# Nanobody design review: endoribonuclease YbeY

The target is YbeY from the Patescibacteria group, an endoribonuclease whose family helps mature ribosomal RNA. The site spans helices and loops, with an acidic stretch, a hydrophobic patch, a histidine cluster and a basic edge.

Target sequence: MINVLNSTKIKNPIANKKLQEIKDAILGKRYELSVVLVDNKTSKKLNIENRKKDKPANVLSFPLDEKAGEIFLDLETKKESEEFEMSYKKYLTFLFIHGCLHLKGYDHGAEMEKLEDKFIKKFFN

Starting nanobody: QLQLVESGGGLVQAGGSMRLSCAASRNIIGYTVGWHRQAPGKQRELVAKIYNSLPDYADSVKGRFTISRDNTKNTVYLQMNSLKVEDTAVYYCAARYPGYVDPYWGQGTQVTVSS

Every structure here is computed, and every binding outcome comes from a prediction rather than a measurement. Numbering is sequential along each chain, not by antibody convention.

At the start, the binder's CDR1 reaches target E83 and E113, and CDR2 lies against F84 and E85. CDR3 crosses target F84, M86 and F94 and extends to H98, H108, K53 and K55. Each trial applies its swaps to the template, the best design so far, and is compared with it.

## 1. G30I/L54R

G30I/L54R is predicted to improve binding and becomes the template. In CDR2, L54 only rests against target E85, whereas arginine keeps that contact and adds a salt bridge. CDR1 position 30 merely grazes target F84 before and after, so the charge pairing is the likelier cause, though it is not tested alone.

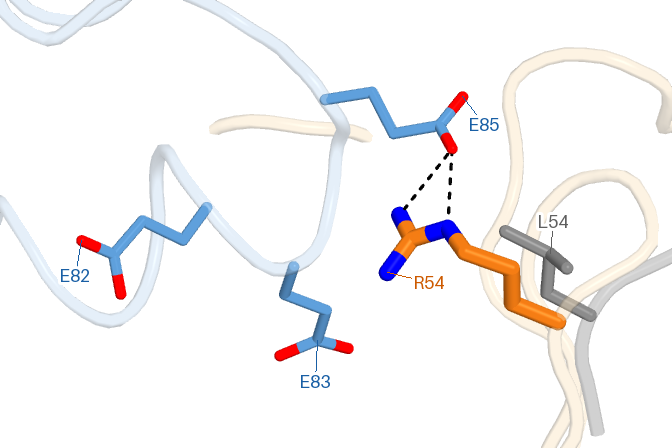
L54R beside target E82, E83 and E85, with the old side chain gray, the new one orange and target residues blue. These views use one predicted model apiece and draw its polar contacts as dashes; a bond that most other predictions lack is treated as absent in the text.

## 2. R96K/Y97I

With R96K/Y97I, computed binding drops sharply, and the variant cannot be placed reliably. In the template's CDR3, R96 forms salt bridges with target E80 and E83 and leans on F84. Y97 lies against target F94 and E113 and hydrogen-bonds to the latter's backbone. Lysine preserves the charge, so arginine's forked head, the aromatic ring or both probably matter.

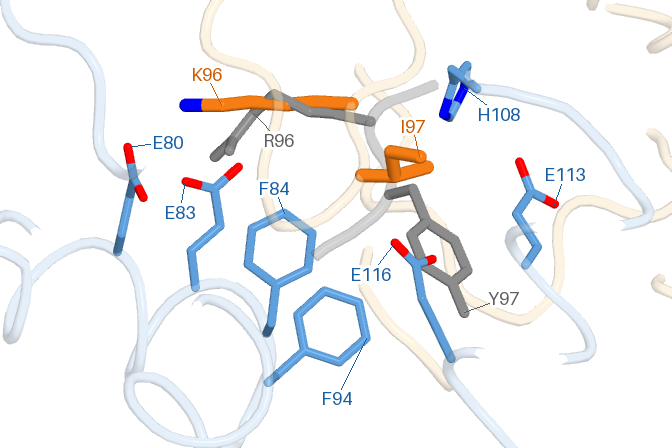
R96K/Y97I with target E80, E83, F84, F94 and E113.

## 3. R96Y/Y97K

R96Y/Y97K brings a large predicted loss, with no dependable model of the complex. A cation and a ring remain, but in reverse order. This suggests that placement matters, with the charge facing target E80 and E83 and the ring meeting F94.

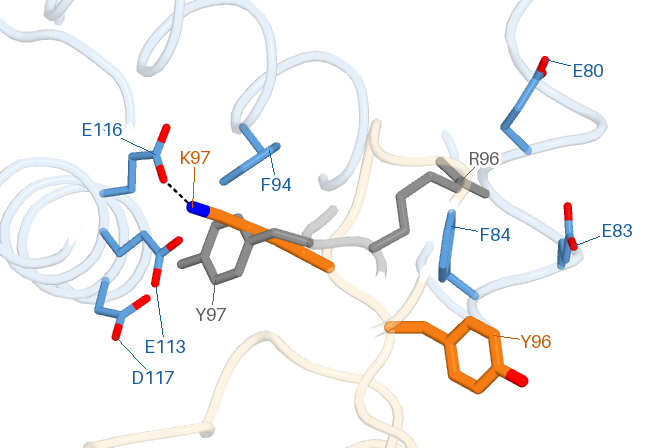
R96Y/Y97K among target E80, E83, F94 and E113.

## 4. K49N/Y51F/G99D

K49N/Y51F/G99D underperforms badly in silico and has no convincing bound arrangement. In the template's CDR2, K49 only brushes target E83, while Y51 covers F84 and E85 and hydrogen-bonds to the F84 backbone. In CDR3, the G99 backbone bonds to target N58 and Y91. Aspartate there may push a charge against hydrophobic residues, but the effects cannot be separated.

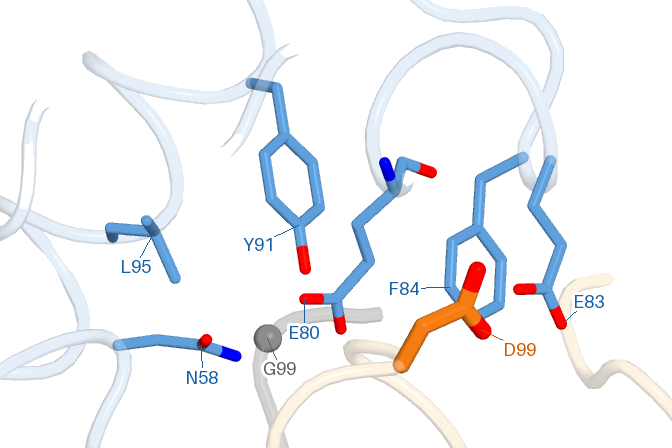
G99D, laid onto the template's pose, near target N58, Y91 and L95.

## 5. Y97V/G99H

Y97V/G99H is predicted to impair binding severely, and the variant's position is uncertain. Valine probably cannot span target F94 and E113 as tyrosine does. Histidine may also crowd the spot where glycine brings the CDR3 backbone up to target N58 and Y91.

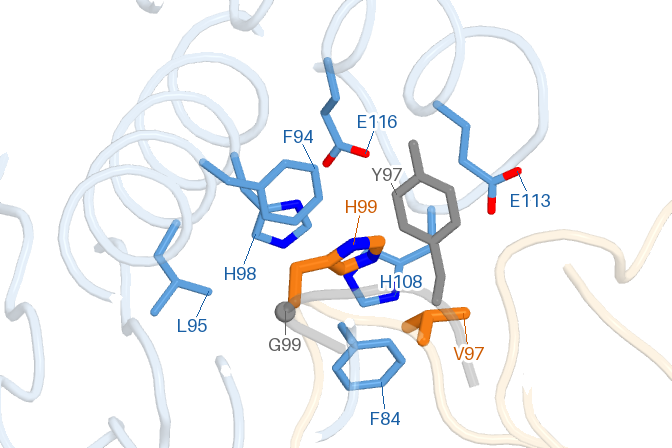
Y97V/G99H with target F94, L95, H98 and E113.

## 6. N52D/G99M

The modelled interface deteriorates with N52D/G99M. In CDR2, the hydrogen bond from N52 to target E85 gives way to a close approach of like charges. M99 keeps the backbone bond to target Y91, loses that to N58, and nestles among P56, F94, L95 and H98. Elsewhere, binder T32 and Y97 lose hydrogen bonds. Repulsion and lost bonds plausibly outweigh the added packing.

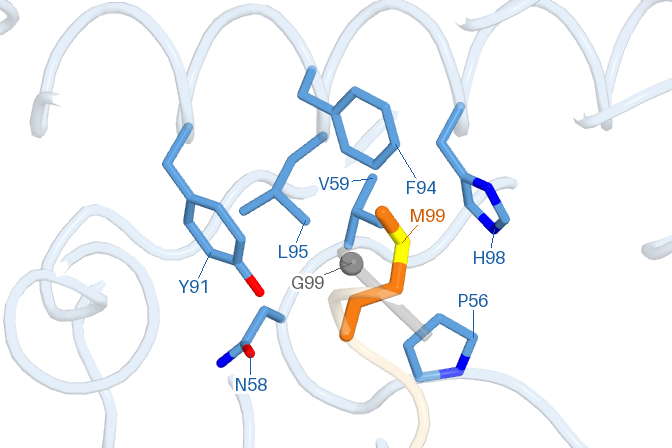
G99M among target P56, Y91, F94, L95 and H98.

## 7. Y51L/P98W

Y51L/P98W sends computed binding far down and leaves no trustworthy complex. P98 in CDR3 normally fits against target F84, M86 and F94. Tryptophan may be too large for that patch, and it gives up proline's restraint on the loop. Leucine at 51 also removes the ring and hydroxyl that face target F84.

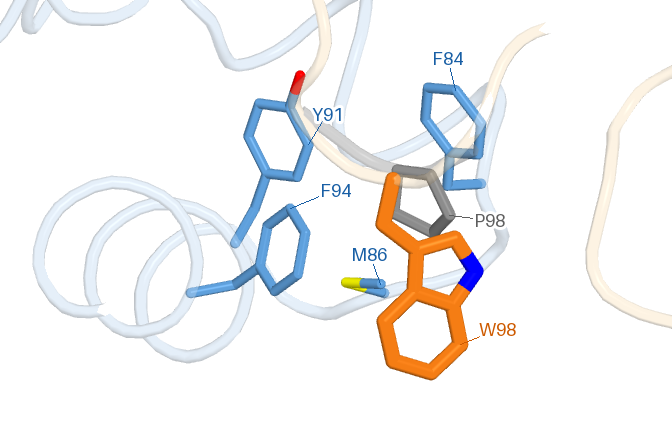
P98W against target F84, M86, Y91 and F94.

## 8. Y51L/R96G/G99Q

Y51L/R96G/G99Q produces a heavy predicted loss, without a reliable placement. Glycine cannot replace the salt bridges from R96 to target E80 and E83, and it probably loosens CDR3. Since the swaps also alter binder residues facing target F84 and Y91, none can take the blame alone.

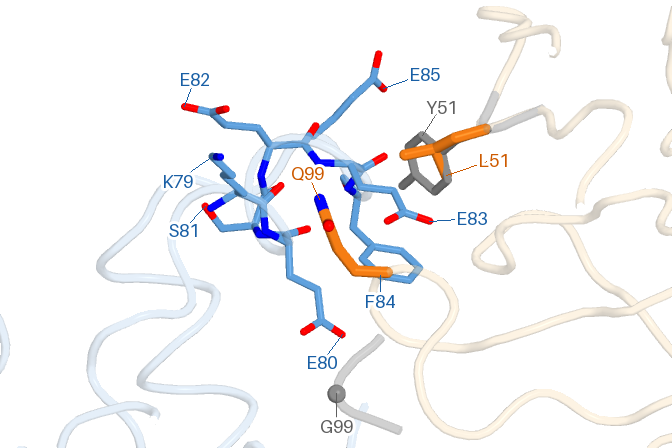
Y51L/G99Q, laid onto the template's pose, with target E80, E83, F84 and E85.

## 9. R54Y/Y104F

R54Y/Y104F greatly underperforms the template in silico, and no clear binding mode emerges. Tyrosine at 54 cannot form the salt bridge to target E85. CDR3 residue Y104 only skims target H108, G109 and E113. The lost charge may contribute, but the starting design docks with leucine at 54, so the contacts do not fully explain the drop.

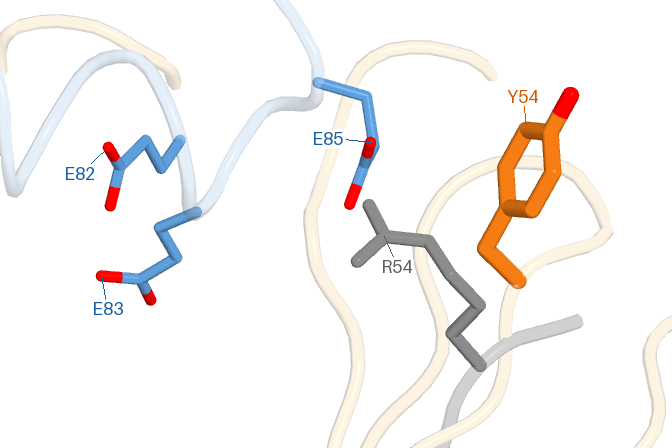
R54Y beside target E82, E83 and E85.

## 10. Y100E/V101Q

Computed binding goes up with Y100E/V101Q, and both CDR3 swaps join the template. Y100 lies against target H98 and H108 and hydrogen-bonds to E116. Glutamate keeps the histidine contacts and bonds to H98 instead. Where V101 only touches target K55, glutamine adds a backbone hydrogen bond to it and reaches A57. Binder Y97 loses its bond to target E113 but gains contact with H108 and E116. Polar side chains seem to suit this region, though either swap could be responsible.

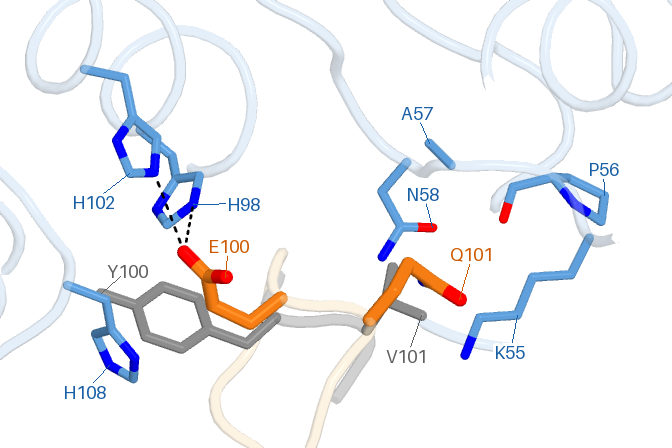
Y100E/V101Q with target K55, A57, H98 and H108.

## 11. Y51F/G99T/Q101E

Y51F/G99T/Q101E leaves predicted binding about level, so the template stays. E101 gains salt bridges with target R51 and K53 and a hydrogen bond to N47. F51 still covers target F84 and E85 but loses the hydroxyl's bond. T99 trades glycine's backbone bond to target Y91 for contact with F94, L95 and H98, including a hydrogen bond to the histidine. Gains and losses may cancel.

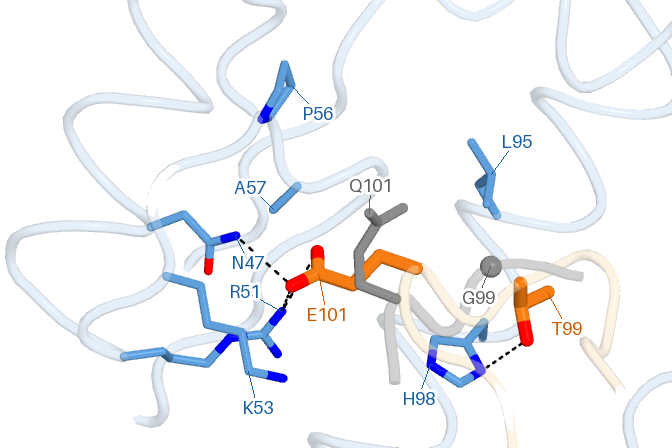
G99T/Q101E with target N47, R51, K53, L95 and H98.

## 12. T32L/N52S/Q101E

T32L/N52S/Q101E outperforms the template in silico and replaces it. E101 keeps glutamine's backbone bond to target K55 while adding salt bridges with R51 and K53 and a hydrogen bond to N47, a natural match for this basic edge.

In CDR1, L32 loses threonine's bond to target E83 but stays against E83 and F84, and binder K49 now pairs with E83. S52 preserves asparagine's bond to target E85, and neighbouring S53 joins in, although binder Y51 loses its bond to F84. Credit belongs to the combination.

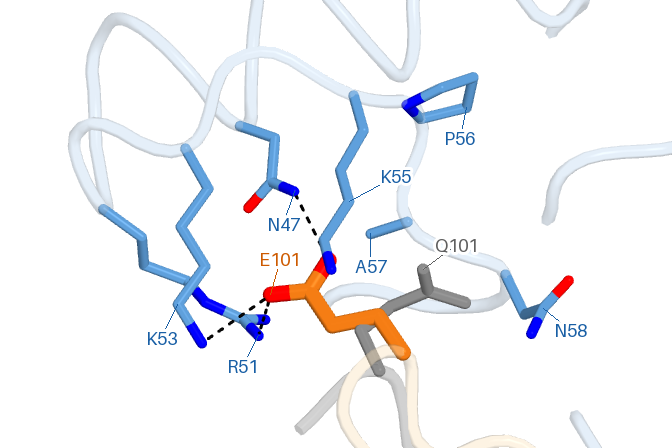
Q101E beside target N47, R51, K53 and K55.

## 13. R54S/E100Y

The modelled interface deteriorates markedly with R54S/E100Y. In this template, R54 hydrogen-bonds to the backbone of target E82 and uses its own backbone to bond to E85. Serine bonds only to E85, and binder S52 and S53 lose bonds to that residue. Y100 still meets target H98 and H108 but lacks glutamate's bond to H98. Weaker polar networks in both loops are a plausible cause.

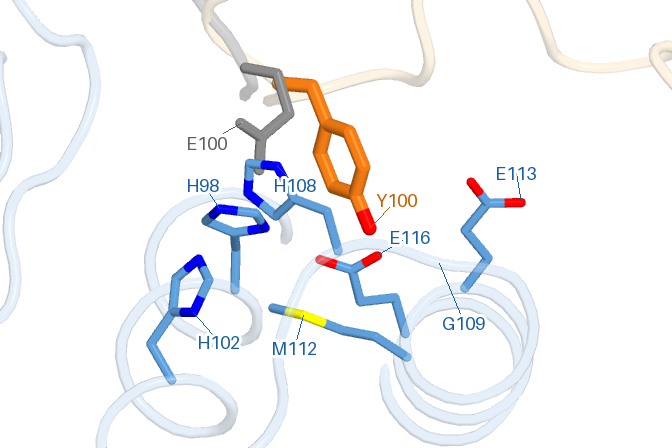
E100Y near target H98, H102 and H108.

## 14. Y31T/Y51M

Y31T/Y51M makes little difference to computed binding and is not kept. In CDR1, Y31 touches target H108 and hydrogen-bonds to E113, whereas threonine makes no lasting contact. M51 covers target F84 and E85 as tyrosine does, while binder S53 loses its bonds to E85. Neither ring appears essential in this template.

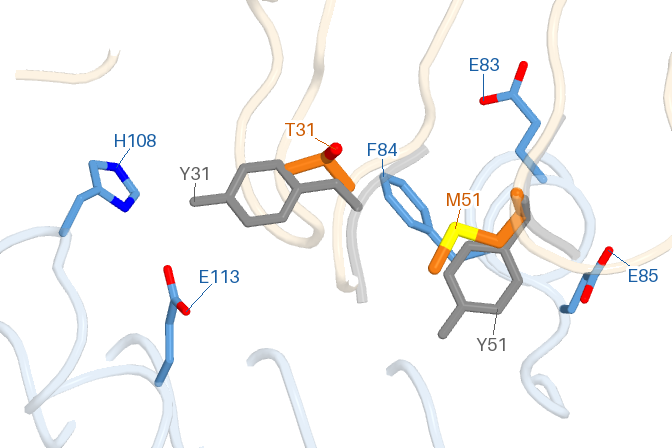
Y31T/Y51M with target F84, E85, H108 and E113.

## 15. S52V/G99F

S52V/G99F incurs a steep predicted loss and yields no credible docked structure. Valine lacks the hydroxyl with which S52 bonds to target E85. Phenylalanine puts a rigid ring where the G99 backbone approaches target Y91, and may force CDR3 out of place.

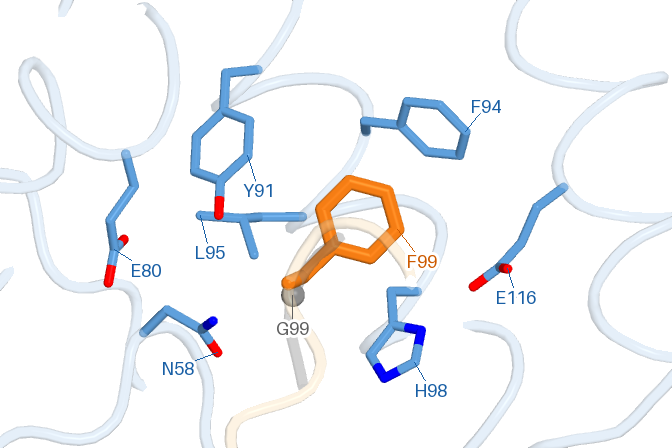
G99F among target N58, Y91, F94, L95 and H98.

## 16. S52H/S53N/P98V

S52H/S53N/P98V is predicted to impair binding greatly. H52 still bonds to target E85, but N53 loses serine's hold on it, as does the backbone of binder R54. V98 retains proline's hydrophobic partners and adds target Y91, while binder E101 loses its bond to N47. Both loops may shift enough to offset the extra packing.

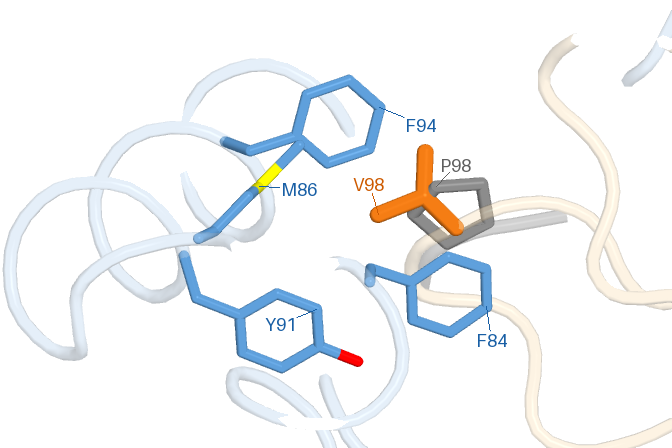
P98V against target F84, M86, Y91 and F94.

## 17. S52N/P103Y

Computed binding goes down with S52N/P103Y. Position 52 keeps its bond to target E85, and CDR3 position 103 has no persistent contact either way. Binder S53 lets go of target E85, and R26 of target A110. Those same losses are tolerated in trial 14, so the contacts leave this result unexplained. Proline may help shape the loop.

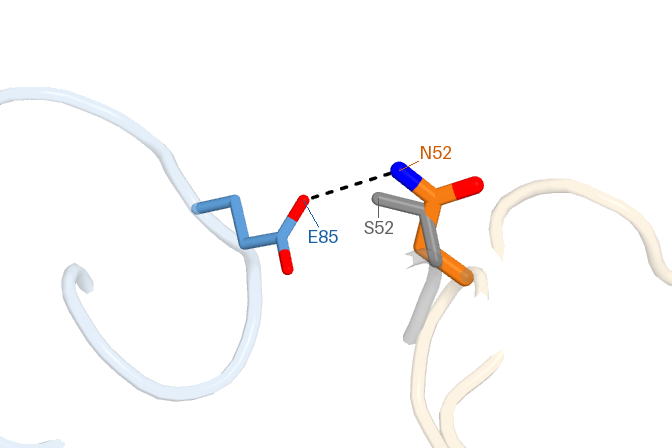
S52N beside target E85.

## 18. Y51N/S53D

Y51N/S53D underperforms in silico. N51 remains against target F84 and E85, but D53 replaces serine's hydrogen bonds to E85 with a nearby negative charge. The backbone of binder R54 also loses its bond to E85. As in trial 6, repulsion between CDR2 and this acid is a likely contributor.

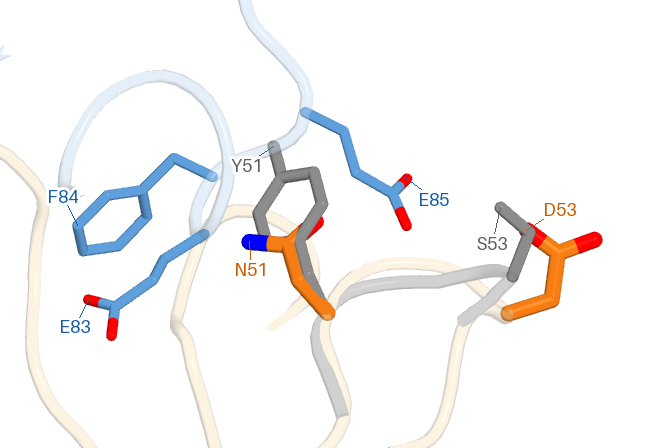
Y51N/S53D with target E83, F84 and E85.

## 19. Y31L/R54K

Predicted binding holds roughly steady with Y31L/R54K, and the template is unchanged. L31 gives up tyrosine's contacts with target H108 and E113 and only grazes F84. K54 loses arginine's bond to target E82 but keeps the charge and the backbone bond to E85. Binder R26 loses its salt bridge with target E113 and S52 its bond to E85, perhaps offset by new contacts such as a bond from E100 to target H108.

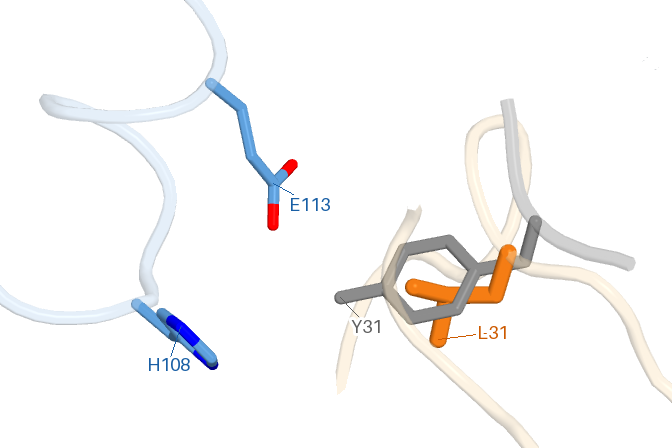
Y31L near target H108 and E113.

## The best design

The best design is that of trial 12, which differs from the start by G30I/T32L/N52S/L54R/Y100E/V101E. It far outperforms the start in silico, and its predicted interface is moderately confident.

Final sequence: QLQLVESGGGLVQAGGSMRLSCAASRNIIIYLVGWHRQAPGKQRELVAKIYSSRPDYADSVKGRFTISRDNTKNTVYLQMNSLKVEDTAVYYCAARYPGEEDPYWGQGTQVTVSS

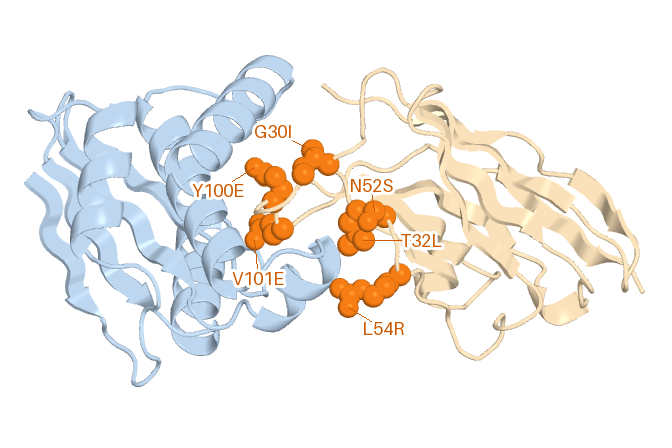
The final complex, with the target pale blue, the binder pale orange and side chains that differ from the start as orange spheres.

## What this target wants from a binder

Because every trial combines swaps, preferences at single positions are inferences. The predictions favor a CDR3 that matches each zone it crosses. R96 pairs with target E80 and E83, aromatic Y97 spans F94 and E113, and compact P98 sits on F84, M86 and F94. Glycine is the safest choice at 99, though threonine is tolerated in one combination. An acidic run follows, with binder E100 at target H98, E101 at R51 and K53, and D102 at K53 and K55.

In CDR2, the predictions favor small hydrogen-bond donors at 52 and 53 and arginine or lysine at 54, all gathered around target E85. Binder position 51 seems mainly to need packing bulk, which tyrosine, phenylalanine or methionine can supply, and position 31 in CDR1 is permissive.

The predictions disfavor acids at binder positions 52 and 53, large or charged side chains at 99, loss of the positive charge at 54, and replacement of R96, Y97 or P98.